A Helical Minibinder for the UPF0235 Protein FSW04_07975

An arginine following a proline, where a strand gave way to a loop, was the most distinctive residue of the site on the bacterial UPF0235 protein FSW04_07975. The site also included a pair of prolines and a glycine-rich loop bearing a second arginine.

The target sequence was: MADLRVRLTPRGGRDAIGGWRDGVLQVRVAAPPVDGQANAALCRLLAKVVGVAPSRVTVVRGQGAREKVVRVDGLRAADVHERLPPG

The starting 75-residue minibinder was: MSEEEIEEKLDEIAFLLEFIVEQSEAIVRAYRALRRASSRRRRRALRREIRKAMRDIRAALEAVEELLEQIAESQ

The predicted pose of the binder on its target:
């Protein structure tokens, strides 16, 4: 299990992980930050990238905010970080 | 309402406003592309993009209004 600090940036086009800045994972999503849509897109993207079921990825802090804490379950923290861009 | 709760709502508003700015810029880019597009399929896609961006801006503005009302009610 890993808790990741994430910063969401709104951007049209393809959702993408942009790397790390100061220990915070930079993520771009197209979905509006309304009715949980941006969070759902974030969780789907992270689940795909790290190779876990979407239900294993949840926003545990900062539901409405640009900076969030996202929990990835189903893998050890080292394995999650290994599947993300290098820090 | 605490100062921390107010600041959290202001952060949410800032995120929504950042999204609105991005959508507004995307609309201008799409209109510029329409001026150069000759394909009916491409023009239709660009018009759909503009309409979606407008809907998303309206939804984001509604969310900003609700947050502002919550802050105002605490004063």
């Amino acid at each position: 299990m890993a808790d990741l600090r994430v910063r969401l940036t709104p951007r049209g086009g393809r959702d993408a992980i942009g790397g790390w800045r100061d220990g915070v994972l930079q993520v771009r999503v197209a979905a509006p930050p309304v009715d949980g849509q941006a969070n759902a897109a974030l969780c789907r993207l992270l689940a795909k990238v790290v190779g876990v079921a979407p239900s294993r990825v949840t926003v545990v802090r900062g539901q409405g905010a640009r900076e969030k804490v996202v929990r990835v379950d189903g893998l050890r923290a080292a394995d999650v970080h290994e599947r993300l861009p290098p820090g | 309402m605490s100062e921390e709760e107010i600041e959290e709502k202001l952060d949410e508003i800032a995120f929504l406003l950042e999204f609105i700015v991005e959508q507004s810029e995307a609309i201008v880019r799409a209109y510029r592309a329409l001026r150069r597009a000759s394909s009916r399929r491409r023009r239709r896609a660009l018009r759909r993009e503009i309409r979606k961006a407008m809907r998303d801006i309206r939804a984001a503005l509604e969310a900003v209004e609700e947050l502002l009302e919550q802050i105002a009610e605490s004063q």

All structures were computed, and each change in binding reflected how a structure prediction model scored the variant's interface, with nothing measured. Below, names such as R11 denote target residues, whereas binder residues are given by position.

Initially, phenylalanines at positions 15 and 19 of the binder's first helix lay against P10 and P33, while glutamates at positions 18 and 22 formed salt bridges with R66 and R11, respectively.

The first step changed E to D at position 12, F to Y at 15, E to M at 18 and E to K at 22. The original residues touched G64, P10, P33 and both arginines. These substitutions were predicted to impair binding severely. No reliable pose emerged, plausibly because both bridging carboxylates were gone.

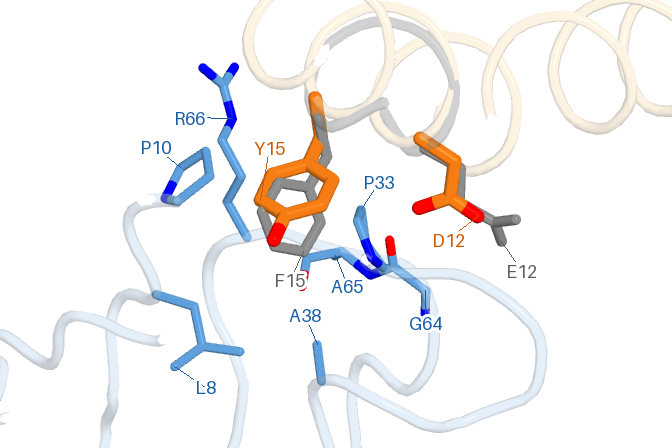
Positions 15 (F to Y) and 12 (E to D) overlaid on the earlier pose near P10, P33 and G64, with old side chains gray, new ones orange and target residues blue. Each close-up shows one of several predicted models, with close polar atoms joined by dashes; the description keeps to bonds found in a majority of the models.

The second step changed E to P at position 12, F to Y at 15, F to R at 19 and A to R at 60, replacing residues that met G64, the prolines and, lightly, V34. The calculation strongly disfavored the variant and could not place it confidently. Proline may have distorted the helix, and arginine probably suited the nonpolar rings poorly.

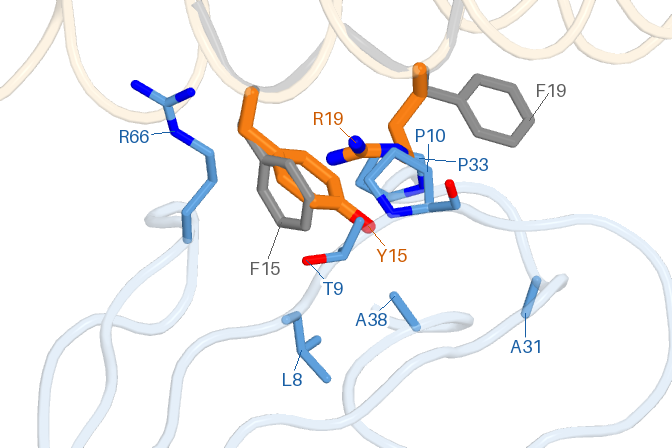
Positions 15 (F to Y) and 19 (F to R) overlaid on the earlier pose near P10 and P33.

Next came A to R at position 14, L to F at 16, E to Y at 18 and E to D at 22. The alanine had grazed R66, the leucine had rested on P33, and the glutamates had paired with the arginines. Binding was predicted to weaken greatly. The pose was uncertain, perhaps because one acid was removed and the other shortened.

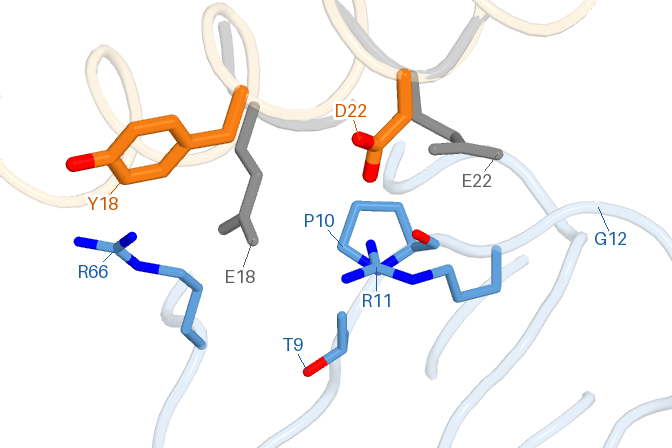
Positions 22 (E to D) and 18 (E to Y) overlaid on the earlier pose near R11 and R66.

The fourth step changed E to M at position 12, F to Q at 15, F to V at 19 and E to L at 22, which had contacted G64, the prolines and the arginines. It was far inferior by the score and lacked a dependable pose. Aromatic faces stack well on proline, so losing both rings was a likely cause.

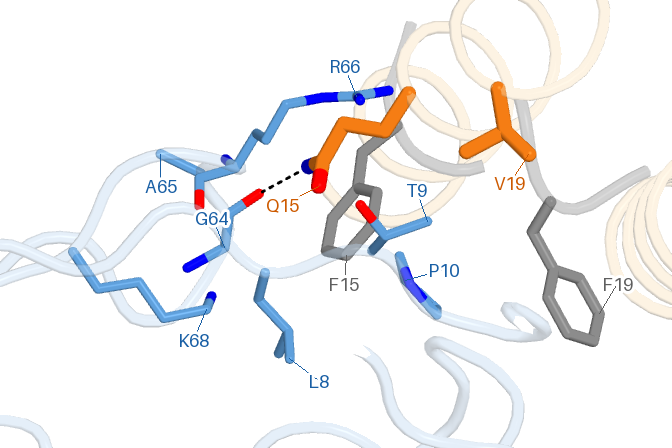
Positions 15 (F to Q) and 19 (F to V) with P10, A65 and R66.

The fifth step changed E to D at position 8 and, on the second helix, K to M at 52, M to R at 54 and E to R at 62. None had touched the target steadily. This variant was predicted to improve binding and became the working design. The new methionine lay against R11, which now also met the phenylalanine at 19 and formed a salt bridge with the aspartate at 56, while the glutamate at 22 paired with R66. Removing a positive lysine may have let R11 settle against the second helix, although that substitution was not isolated.

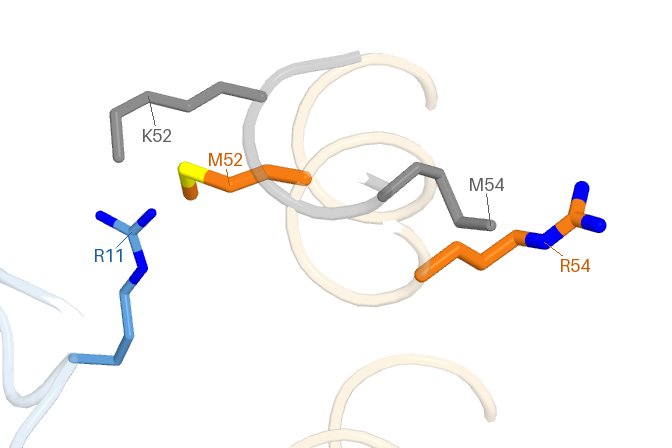
Positions 52 (K to M) and 54 (M to R) with R11.

The sixth step changed E to D at position 12, F to A at 15, E to L at 18 and F to L at 19, residues that had met G64, P10, P33 and both arginines. Strongly disfavored by the calculation, the variant had no trustworthy pose. The smaller side chains presumably left the prolines poorly covered.

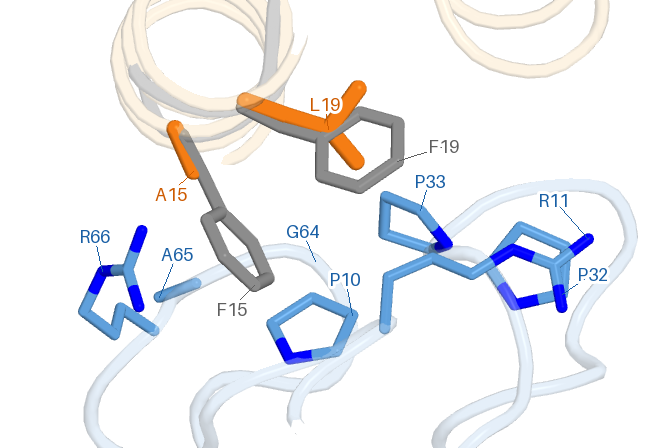
Positions 15 (F to A) and 19 (F to L) overlaid on the earlier pose near P10 and P33.

Two alanines that brushed V34 were then replaced, A to I at position 60 and A to F at 63. The pair was predicted to weaken binding sharply. With no confident placement, crowding against the V34 loop remained only a plausible explanation.

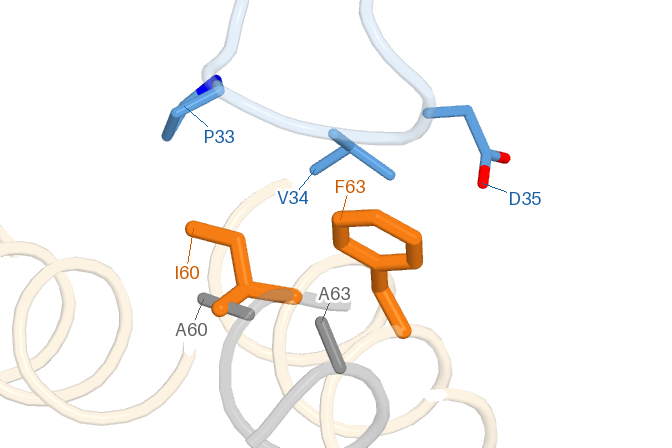
Positions 63 (A to F) and 60 (A to I) with P33, V34 and D35.

The eighth step changed E to V at position 18, F to L at 19 and M to Q at 52, altering contacts with R66, the prolines and R11. The result was much inferior by the score, and its pose was unresolved. Losing a salt bridge together with nonpolar packing could have been responsible.

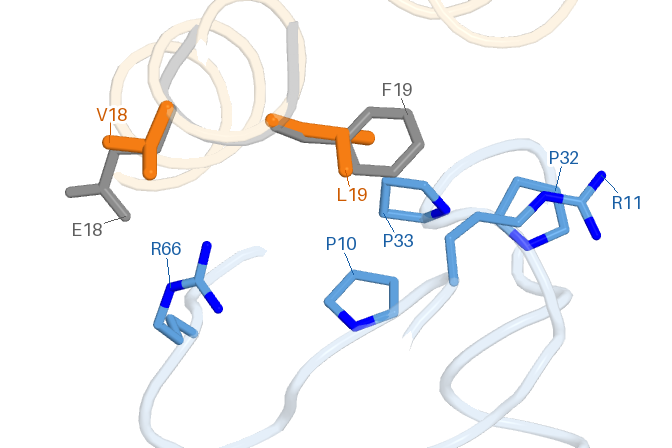
Positions 18 (E to V) and 19 (F to L) overlaid on the earlier pose near P10 and R66.

In the ninth step, F to V at position 19 and D to S at 56 replaced the ring on P10, R11 and P33 and the acid paired with R11. This was predicted to impair binding greatly. No reliable pose remained, possibly because R11 lost two partners at once.

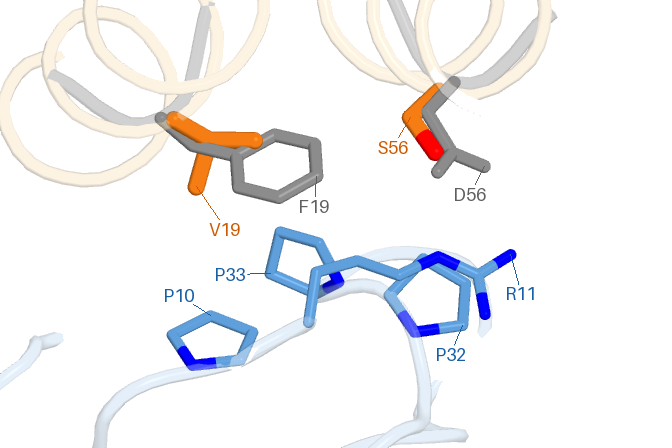
Positions 19 (F to V) and 56 (D to S) overlaid on the earlier pose near P10 and R11.

The tenth step changed E to Q at position 12, E to R at 66 and L to I at 68; only the first had a steady contact, with G64. The variant was superior by the score and became the working design. The glutamine stayed on G64, and the new arginine grazed D35. Elsewhere, the aspartate at 8 gained hydrogen bonds to the backbone of Q63 and G64, and the aspartate at 11 met A65. Removing a neighboring negative charge may have helped these acids settle against the loop.

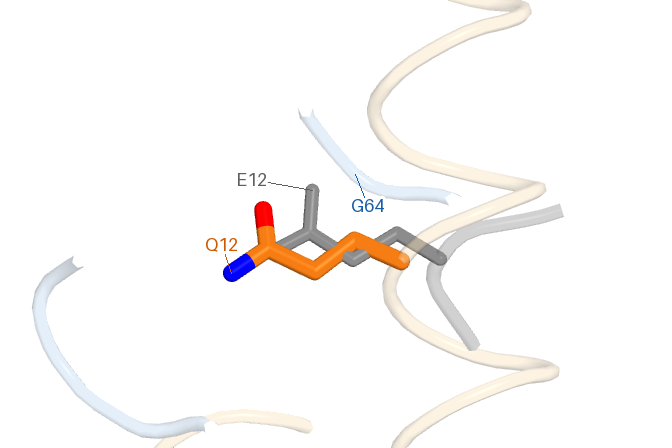
Position 12 (E to Q) with G64.

The eleventh step changed E to K at position 22, which had paired with R66, and A to R at 59, which had skimmed V34. The calculation disfavored it heavily. The new arginine lay on V34 and bridged to D35, but the lysine only brushed T9 and P10, and positions 8 and 11 lost their loop contacts. Charge reversal near the target's arginines probably outweighed the new bridge.

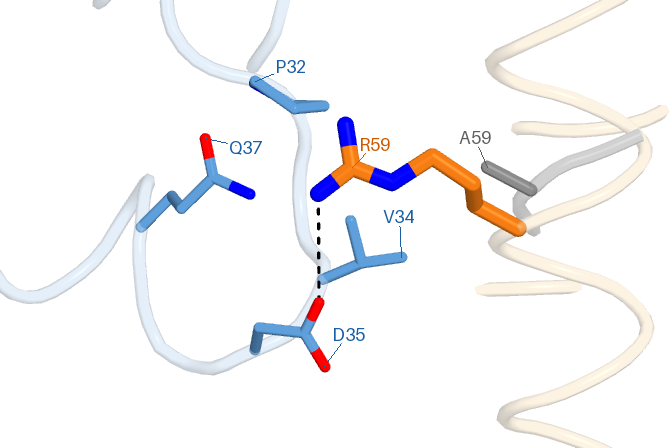
Position 59 (A to R) with V34 and D35.

The twelfth step changed E to A at position 22 and D to E at 56, the respective partners of R66 and R11. Binding was predicted to weaken markedly. The binder shifted, its new glutamate resting on P32, and both salt bridges were lost along with the hydrogen bonds from position 8. A new bridge from position 18 to R7 apparently could not compensate.

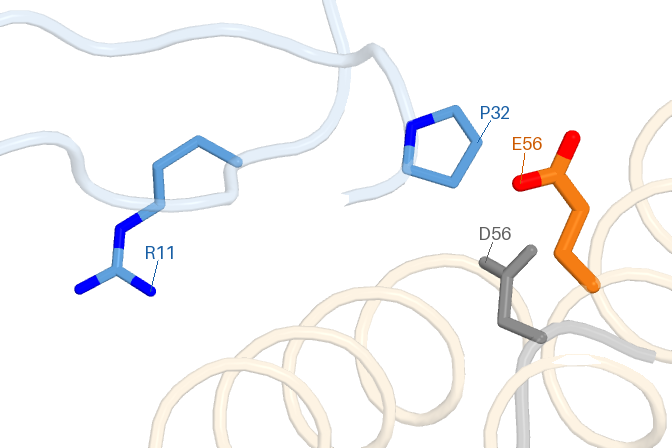
Position 56 (D to E) with R11 and P32.

The next step changed F to E at position 15, L to M at 16, E to K at 18 and F to L at 19, all in contact with the prolines or R66. It was far inferior by the score, with no dependable pose. An acid against proline and a lysine facing arginine were both likely mismatches.

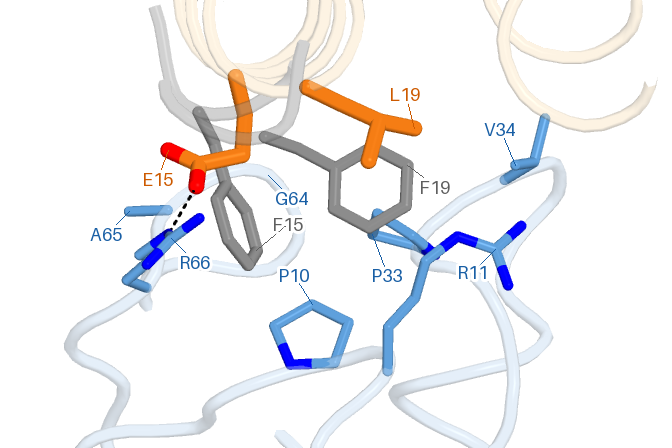
Positions 15 (F to E) and 19 (F to L) with P10, P33 and R66.

The fourteenth step changed D to S at position 8, E to Q at 18, F to L at 19 and D to E at 56. These had engaged the loop backbone, the prolines and both arginines. The substitutions were predicted to impair binding severely and left the pose undetermined. Modest changes in charge, shape and reach may have added up.

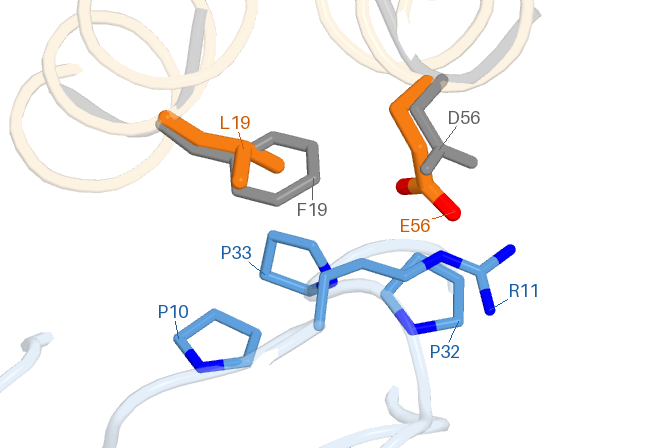
Positions 19 (F to L) and 56 (D to E) overlaid on the earlier pose near R11 and P33.

The fifteenth step changed D to A at position 8, which had hydrogen-bonded to Q63 and G64, and Q to E at 23, which had grazed R11. The calculation strongly disfavored the pair. Although the glutamate bridged to R11, the alanine made no steady contact and position 11 left A65, suggesting that the hold on this loop mattered more than another salt bridge.

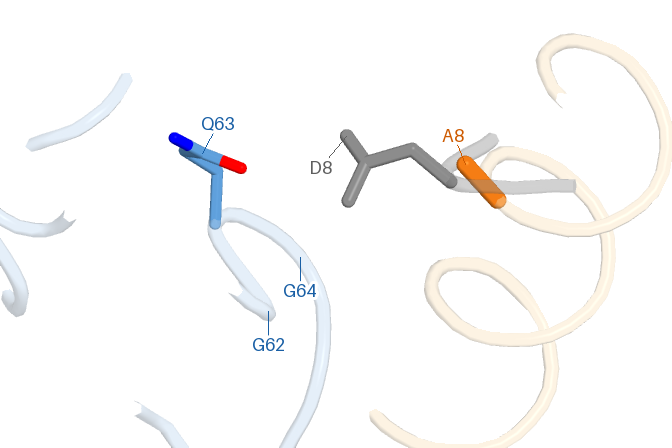
Position 8 (D to A) with G62, Q63 and G64.

Then came F to H at position 15, which had covered P10, P33, A65 and R66, and E to D at 22, a partner of R66. This variant was much inferior by the score and could not be placed reliably. Histidine may have been too small and polar, or aspartate too short.

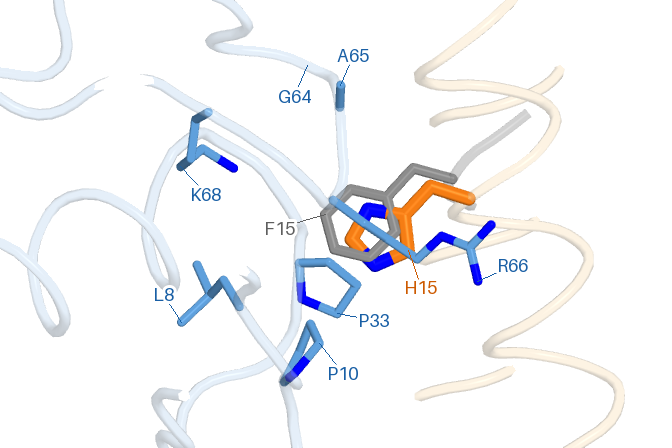
Position 15 (F to H) with P10, P33, A65 and R66.

The seventeenth step changed D to S at positions 8 and 11, F to D at 15 and A to I at 63. The old residues had touched the glycine-rich loop, the prolines and, faintly, V34. Binding was predicted to weaken greatly. No confident arrangement emerged, perhaps because loop contacts and aromatic packing were disturbed together.

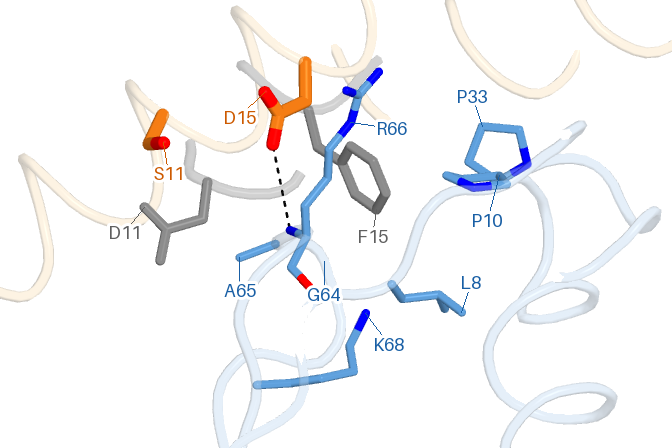
Positions 15 (F to D) and 11 (D to S) with P10, P33 and A65.

The eighteenth step changed Q to R at position 23, which had lightly touched R11, and L to K at 61, which had no steady target contact. It was predicted to strengthen binding and was retained. The new arginine packed against R11, while the lysine stayed out of contact. Arginines can stack despite their like charge, but the contacts did not establish which substitution helped.

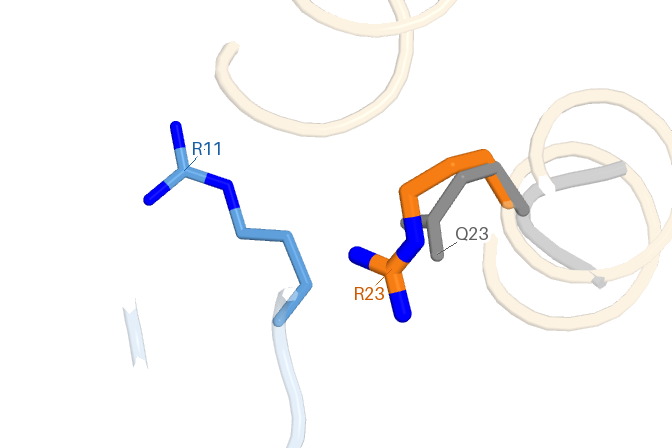
Position 23 (Q to R) with R11.

The best design combined the fifth, tenth and eighteenth steps. It was far superior to the start by the score, with a confidently predicted interface, and its sequence was: MSEEEIEDKLDQIAFLLEFIVERSEAIVRAYRALRRASSRRRRRALRREIRMARRDIRAAKRAVERLIEQIAESQ

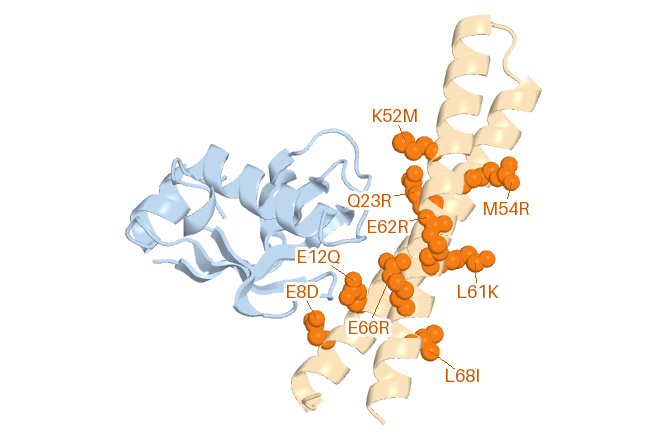
The final complex, with the target pale blue, the binder pale orange and side chains differing from the start as orange spheres.

Overall, the predictions favored phenylalanines at positions 15 and 19 and leucine at 16 over the target's prolines. Around this core they favored glutamates at 18 and 22 for R66, and aspartate at 56, methionine at 52 and arginine at 23 for R11. Along the glycine-rich loop they favored aspartate at 8 for backbone hydrogen bonds, with aspartate at 11 and glutamine at 12 alongside. They disfavored variants that replaced either ring, removed or resized the bridging acids, lost the aspartate at 8, or enlarged the alanines facing V34. Because every step combined substitutions, these preferences for individual positions remained inferences.